The starting design is a nanobody set against a ketosteroid isomerase-like protein from Actinomycetes, with CDR3 forming most of the interface and CDR1 and CDR2 in support. All structures and binding effects described here are computed predictions, not measurements.

Target sequence: MSAEVLDLVTRWAAAEQANDAQALDALLADGFVGVGPLGFVLTREQWLVRFDNGLVNNAFVVEEPQVHEHGAAAVVVGVDAQQTTFGGRDNSGRFRLTLSAVRQETAWKIASIHLGPLQQLAG

Starting nanobody: QLQLVESGGGLVQAGGSMRLSCAASGTISNYIIGWHRQAPGKQRELVAKIVGGSTYYDDSVKGRFTISRDNTKNTVYLQMNSLKVEDTAVYYCAAYMWTSLQPGYWGQGTQVTVSS

The predicted pose of the binder on its target:
């Protein structure tokens, strides 16, 4: 597994847990695209303004990350486990994480994040 | 803190039409906006959602209700056509964050009563 890509994921999770849009801004590629668990596509700017608009993470962890490197690109598959409120109401959850990263000059940057359902077949 | 205010409810005969408005104190393009309803003695249920140009409708209202938005007025609308007595409920506007599943902000609600 690439230590640099795992470090990027760790720094991402820390920035999310800290509700730190400035730290996130440093980690996201200019063409970043997000997909939330309701299936809607987000711009880079929309991802970054979430905390100003009422989202609060109290815990944010990437569980079981598996790194798949493809030269200057990598895909990380894992579980996003978060304790979160939105507008003061509980929005905690566990999601299937797919994260794409690209190497730009001397640093890896996050190119996309997709949060999907994790346990829809458990019932 | 986002504030949502519904208006436009009232009494209407079955088969009629009504438009609800949800005025927001902040930029609505930063959220997914949805309409929910709660009939007497029932749980609150999702009716429709809108974000960007994407919409969702519950099967019970599909083809009869249309959700839309006006970003210049920070307002989301629910146009309700071919109303049925079963559509009688308090209608609530709600806001969701893209990266979560549950609403965080709710309006006070507006009553819609459909008479036979």
């Amino acid at each position: 597994m690439s230590a640099e890509v795992l470090d990027l994921v760790t720094r991402w999770a820390a920035a999310e847990q800290a509700n730190d849009a400035q730290a996130l801004d440093a980690l996201l590629a200019d063409g970043f695209v997000g997909v939330g668990p309701l299936g809607f596509v987000l711009t880079r700017e929309q991802w970054l303004v979430r905390f100003d608009n009422g989202l609060v993470n109290n815990a944010f962890v990437v569980e079981e990350p598996q790194v798949h490197e493809h030269g200057a690109a990598a895909v990380v598959v894992g579980v996003d486990a978060q304790q979160t409120t939105f507008g003061g109401r509980d929005n905690s959850g566990r999601f299937r994480l797919t994260l794409s990263a690209v190497r730009q000059e001397t640093a890896w940057k996050i190119a996309s994040i997709h949060l999907g359902p994790l346990q829809q077949l458990a019932g | 803190q986002l504030q949502l205010v519904e208006s436009g409810g009232g009494l209407v005969q079955a088969g009629g039409s009504m438009r609800l408005s949800c005025a927001a104190s902040g930029t609505i393009s930063n959220y997914i906006i949805g309409w929910h309803r709660q009939a007497p003695g029932k749980q609150r249920e999702l009716v429709a959602k809108i974000v960007g140009g994407s919409t969702y409708y519950d099967d019970s209202v599909k083809g009869r209700f249309t959700i839309s938005r006006d970003n210049t007025k920070n307002t989301v609308y629910l146009q309700m056509n071919s109303l049925k007595v079963e559509d009688t409920a308090v209608y609530y506007c709600a806001a969701y964050m893209w990266t979560s599943l549950q609403p965080g902000y709710w309006g006070q609600g507006t009553q819609v009563t459909v008479s036979s």

Residues are numbered sequentially along each chain, not by an antibody scheme. The binder's N30 and Y31 meet target N53, on a helix, while its I32, V51 and S54 gather around target F40, on a strand. In CDR3, M97, W98 and T99 lie against a surface that includes the target's helical Q46, W47 and R50. The binder's S100, L101, Q102 and Y105 reach target loops around L38, G87 and N91. Each round mutates the template, the best binder so far.

## Round 1: positions 49 and 96

K49->E/Y96->F ranks far lower than the starting design. Both original residues only graze target L38, with Y96 also brushing target F86, yet the variant has no reliable pose. The charge reversal, the lost hydroxyl or both could be responsible.

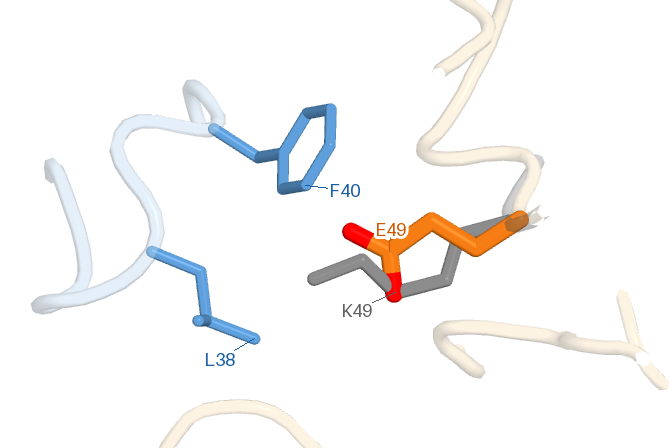
K49->E laid onto the earlier pose near target L38 and F40, with the old side chain gray, the new one orange and target residues blue. Each close-up shows one of several predicted models, with close polar atoms joined by dashes; only those that persist from model to model count as bonds in the text.

## Round 2: positions 51 and 102

V51->F/Q102->R comes out ahead in the prediction and becomes the template. The larger F51 keeps the contact with target F40 and extends to Q46. R102 retains glutamine's contacts with target N91, adding a salt bridge to D90 and hydrogen bonds to the D90 and S92 backbone. Pairing aromatic rings and pairing opposite charges are both plausible gains, but this round cannot separate them.

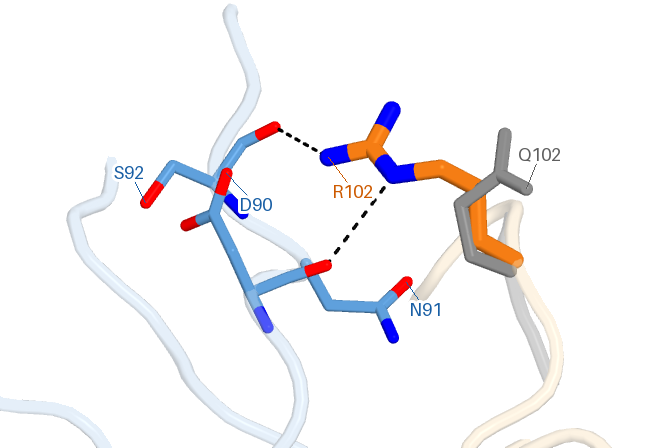
Q102->R beside target D90, N91 and S92.

## Round 3: position 49

K49->R ranks higher and is carried forward. Where lysine hardly reaches target L38, arginine rests against both L38 and F40. The charge is unchanged, so the benefit probably comes from the longer reach and flat guanidinium group, which can lie against nonpolar side chains.

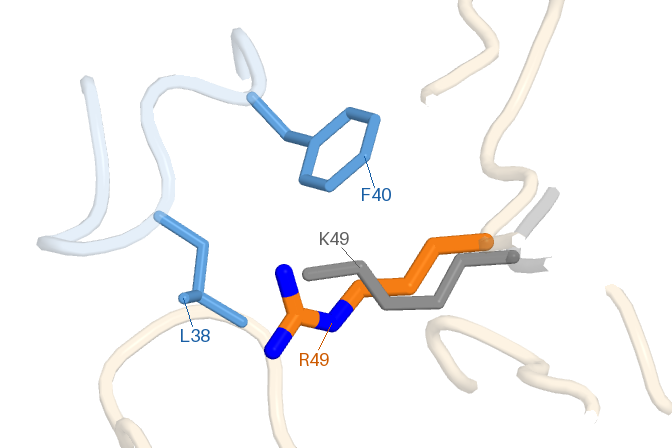
K49->R beside target L38 and F40.

## Round 4: position 101

L101->N leaves the ranking about level, and the template keeps leucine. Asparagine touches the same target residues, P37, L38 and F95, although the backbone hydrogen bond to target N91 disappears. This nonpolar patch seems to tolerate a polar side chain of similar size.

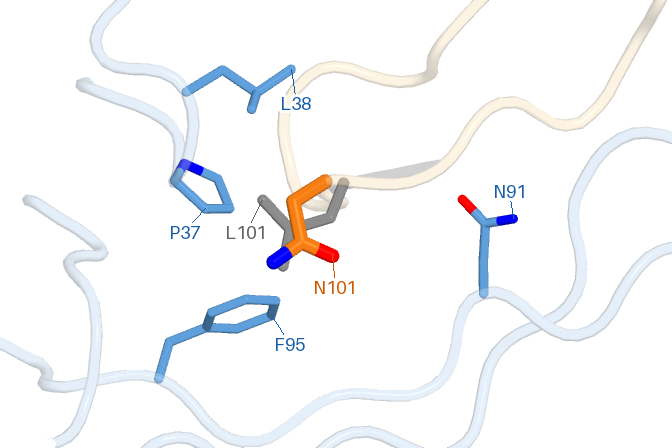
L101->N among target P37, L38, N91 and F95.

## Round 5: position 32

I32->V makes little difference and is not kept. Valine, one carbon smaller, still meets target F40. The binder's Y96 and W98 gain contact with that ring while its R49 and F51 lose some packing, changes that may roughly cancel.

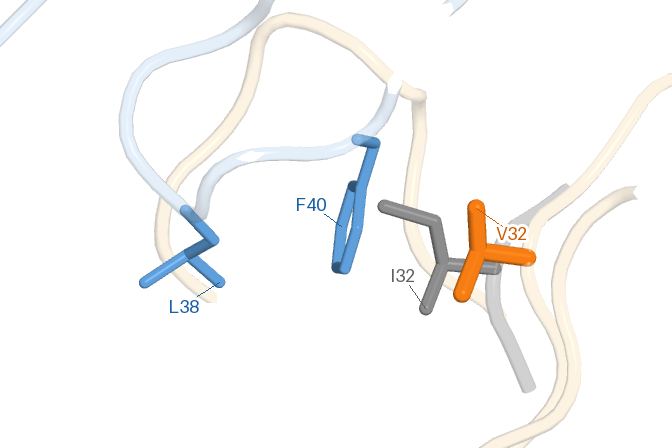
I32->V near target L38 and F40.

## Round 6: positions 51 and 98

F51->V/W98->D falls far behind the template. Valine holds on to target F40 but gives up L42 and Q46. Aspartate stays against target L42 and hydrogen-bonds to the G36 backbone, abandoning tryptophan's contacts with Q46, V49 and R50. Lost packing and a partly buried charge are possible costs, though neither mutation is isolated.

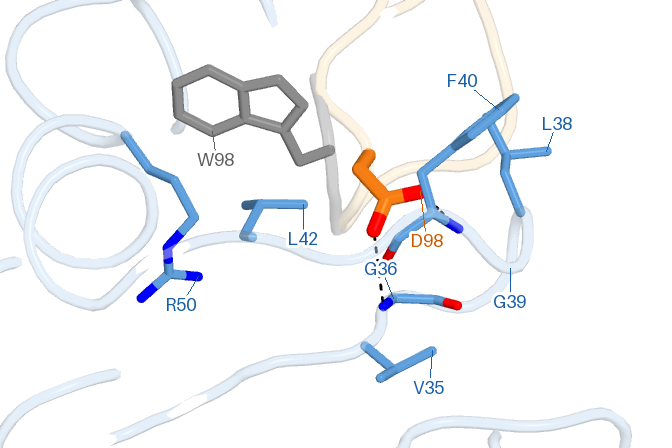
W98->D with target residues including G36, F40, L42 and R50.

## Round 7: position 100

With S100->F, the design ranks far lower. Serine touches only target N91, whereas phenylalanine also presses on L55, Q82, T84 and F86, and the neighboring binder T99 loses its hydrogen bond to target R50. The extra contacts may reflect crowding in a space better suited to a small residue.

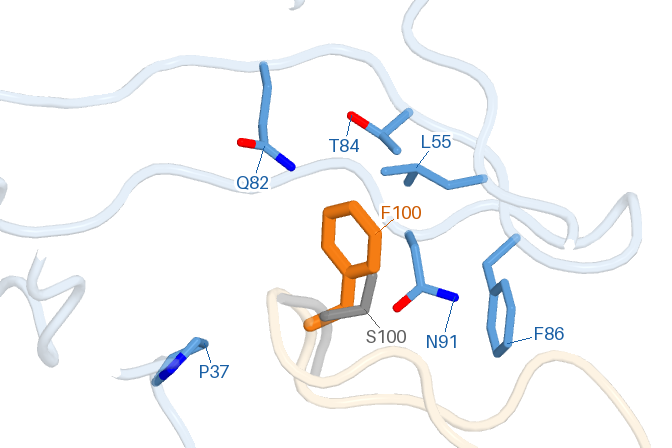
S100->F among target L55, Q82, T84, F86 and N91.

## Round 8: positions 104 and 105

G104->D/Y105->L comes out far behind in the prediction. Position 104 keeps its backbone hydrogen bond to target R89, but leucine leaves tyrosine's place on target F86 and G87 for R89. The whole pose shifts, drawing binder M97 off target R50 and N53. Either mutation could drive this movement.

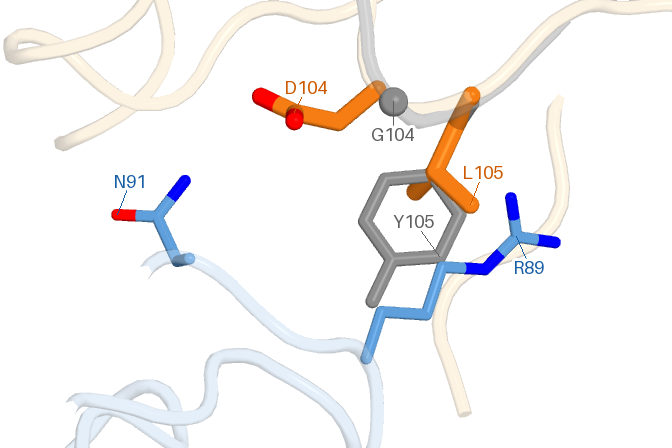
G104->D/Y105->L near target R89 and N91, with the old binder laid onto the new pose.

## Round 9: positions 31 and 102

Y31->D/R102->L ranks far below the template. The pair removes both the ring that lies on target N53 and F86 and the salt bridge to target D90. No dependable pose emerges, so there are no new contacts to show which loss matters more.

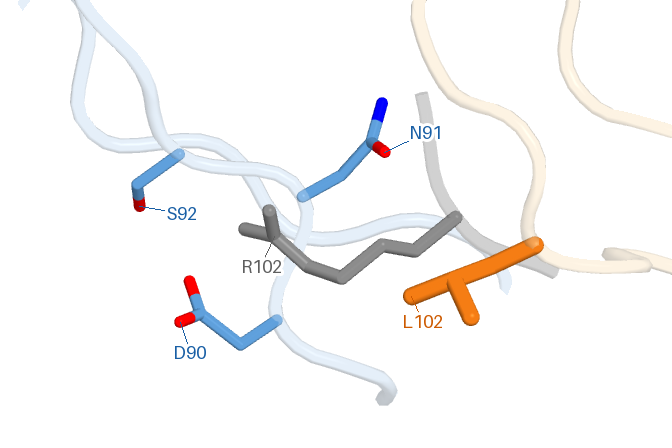
R102->L near target D90, N91 and S92.

## Round 10: position 54

S54->V finishes roughly even with the template, so serine stays. Both side chains sit against target F40, and making this contact more hydrophobic brings no evident advantage.

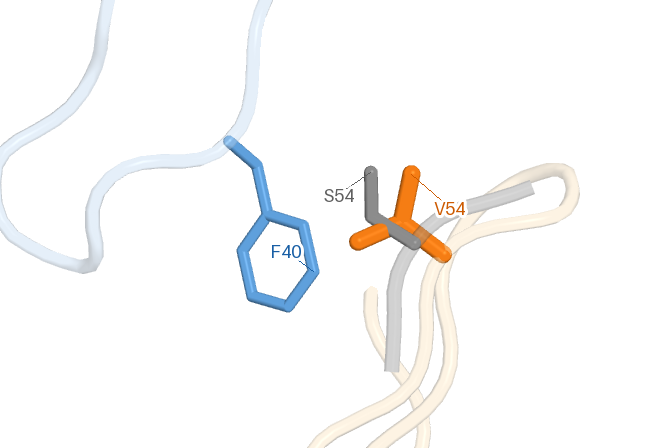
S54->V beside target F40.

## Round 11: position 31

Y31->T ranks lower. Tyrosine lies against target N53 and F86 and hydrogen-bonds to the N53 backbone, while threonine merely skims F86. The binder's N30 and M97 also lose their packing against target N53, suggesting that the large ring helps seat its neighbors.

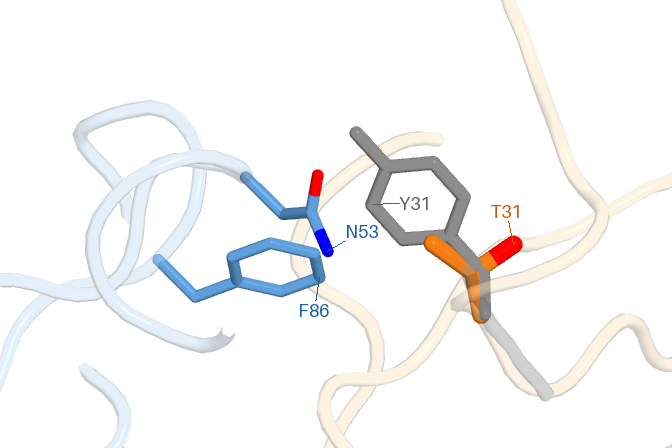
Y31->T beside target N53 and F86.

## Round 12: positions 31 and 102

The prediction puts Y31->V/R102->Y behind the template. Valine makes only glancing contact with target N53 and F86. Y102 scarcely reaches target N91 and lacks arginine's bonds to D90 and S92. The loss at position 31 resembles that with threonine, but either mutation may contribute.

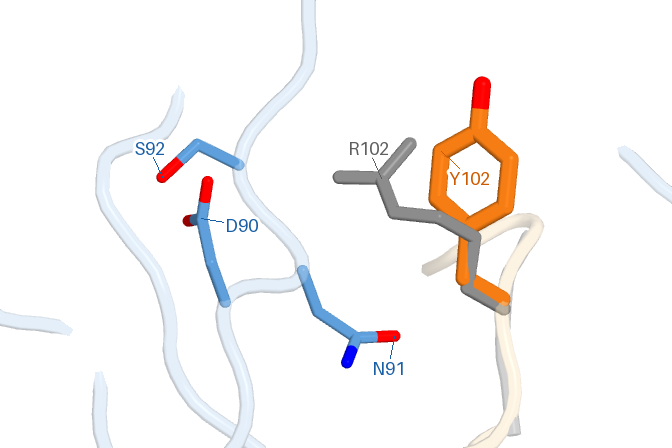
R102->Y near target D90, N91 and S92.

## Round 13: position 31

Y31->R drops far down the ranking. Despite its length, arginine only brushes target N53 and F86, and binder N30 loses its hold on target N53. A flexible, charged chain apparently cannot stand in for the rigid ring.

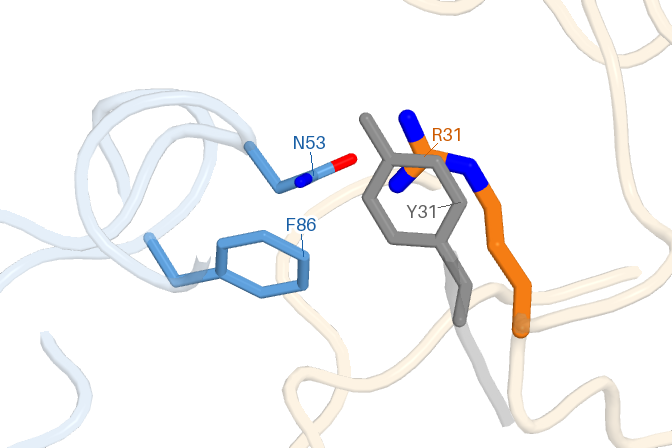
Y31->R beside target N53 and F86.

## Round 14: position 102

On its own, R102->L ranks about the same, and the template retains arginine. Leucine preserves the backbone hydrogen bond to target N91 but forfeits the bonds to D90 and S92, so the salt bridge appears dispensable. By inference, Y31->D is the likelier cause of the fall in round 9, and V51->F may account for the gain in round 2.

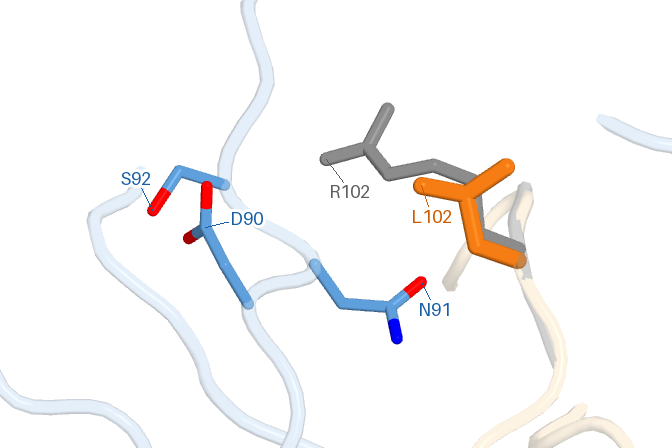
R102->L beside target D90, N91 and S92.

## Round 15: position 104

G104->D alone comes out far behind. The backbone hydrogen bond to target R89 is lost and the pose shifts, separating binder Y31 from target N53. This mutation is enough for a fall like that in round 8, which leaves the effect of Y105->L unknown.

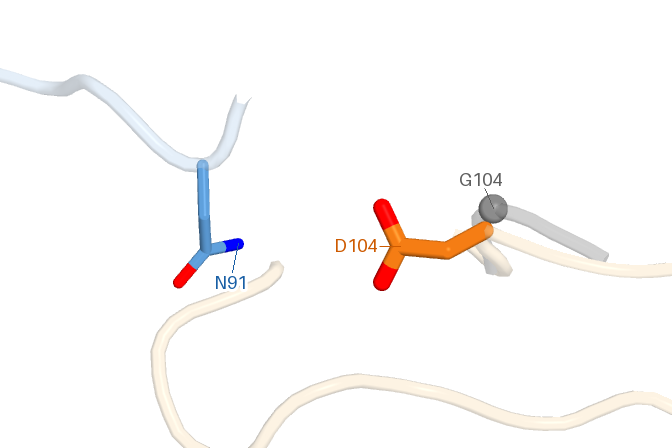
G104->D near target N91, with the old binder laid onto the new pose.

## Round 16: position 31

Y31->N ranks far lower than the template. Asparagine hydrogen-bonds to target N53, but reproduces neither tyrosine's bond to the backbone there nor its packing against N53 and F86. Every replacement tried here does worse, which points to a need for tyrosine's aromatic surface and reach.

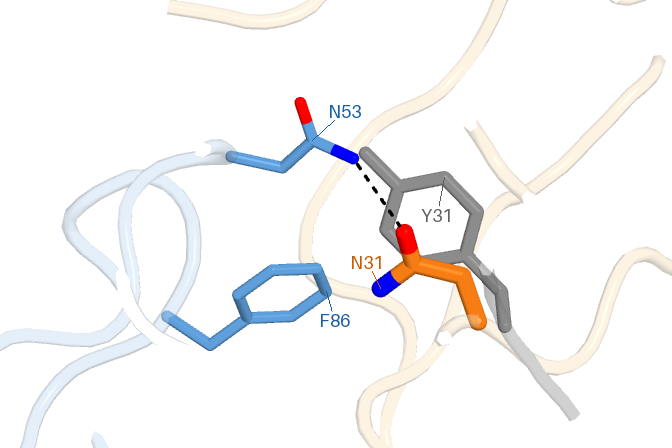
Y31->N beside target N53 and F86.

## Round 17: position 104

G104->E trails the template by a wide margin. Glutamate contacts target F86, but the backbone hydrogen bond to R89 disappears, and binder Y31 again leaves target N53. The loop may need glycine's small size or backbone freedom. Since both replacements are acidic, charge could also be the problem.

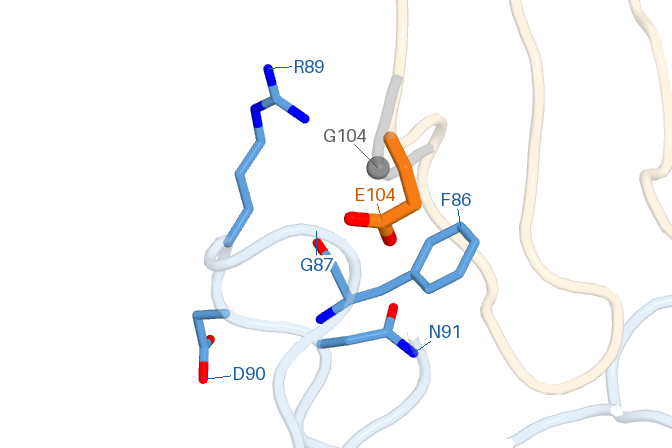
G104->E among target F86, G87, R89, D90 and N91.

## Round 18: position 98

W98->Q ranks higher and becomes the template. Glutamine keeps the contact with target L42 and sheds those with Q46, V49 and R50. Binder S100 regains a hydrogen bond to target N91, but this also happens in lower-ranked variants, so the contacts do not explain the gain. A slimmer, neutral side chain may simply be easier to accommodate.

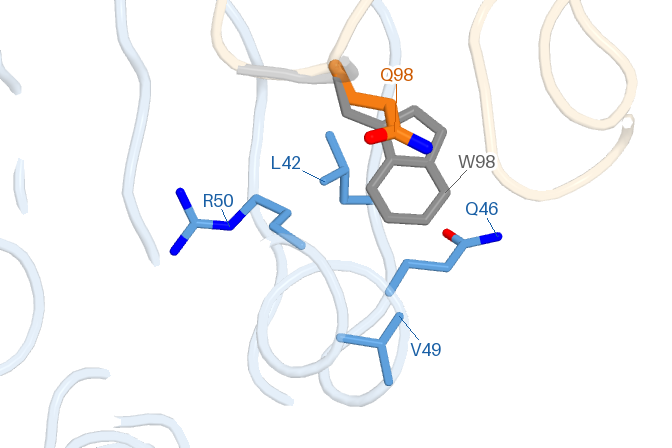
W98->Q near target L42, Q46, V49 and R50.

## Round 19: position 99

T99->Y lands far behind in the prediction. Tyrosine still touches target W47 and R50, extends to L55, F60, Q82 and L115, and hydrogen-bonds to D80 and Q82, but threonine's hydrogen bond to target R50 is gone. As at position 100, fitting a large ring probably costs more than its added contacts return.

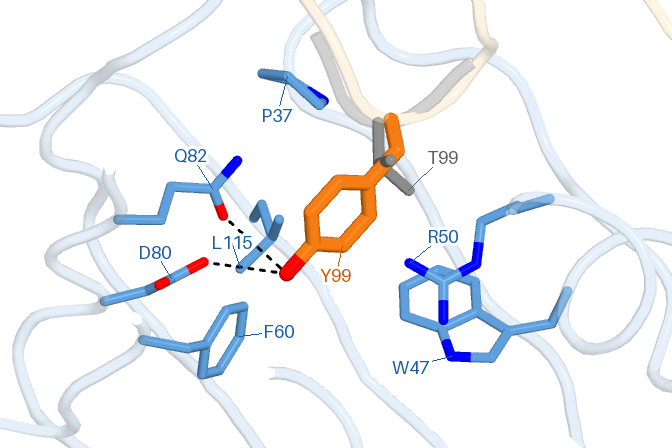
T99->Y among target W47, R50, F60, D80, Q82 and L115.

## The resulting design

The best design is the template from round 18. It carries K49->R/V51->F/W98->Q/Q102->R, ranks far higher than the start and has a confidently predicted interface.

Final nanobody: QLQLVESGGGLVQAGGSMRLSCAASGTISNYIIGWHRQAPGKQRELVARIFGGSTYYDDSVKGRFTISRDNTKNTVYLQMNSLKVEDTAVYYCAAYMQTSLRPGYWGQGTQVTVSS

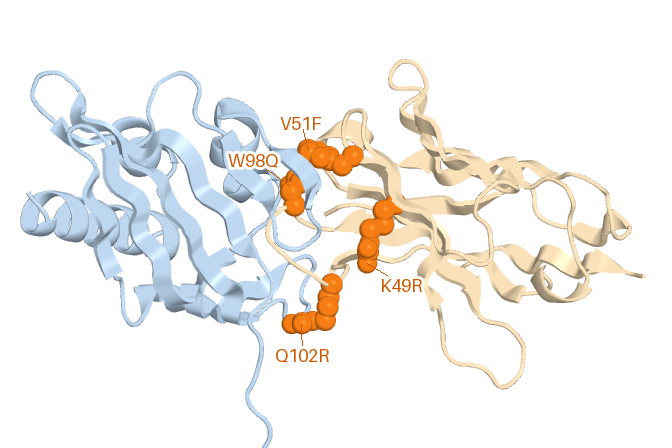
The whole final complex, with the target pale blue, the binder pale orange and side chains that differ from the start as orange spheres.

Against this target, the predictions favor a binder with tyrosine at 31, spanning target N53 and F86, and glycine at 104, with its backbone bonded to target R89. They favor small polar residues at 99 and 100, where threonine and serine hydrogen-bond to target R50 and N91. Around target F40 they prefer broad, flat side chains: arginine at binder position 49 and, less certainly, phenylalanine at 51. At binder position 98, beside target L42, glutamine is preferred to tryptophan.

Binder positions 32, 54, 101 and 102 tolerate the single mutations tried. The binder's M97 and Y105 both rest on target F86, but neither is tested alone. The changes to avoid, on these predictions, are replacing the ring at 31, adding bulky aromatics at 99 or 100, and placing an acidic residue at 104. Acidic residues at 31, 49 and 98 are also suspect, although each appears only alongside another mutation.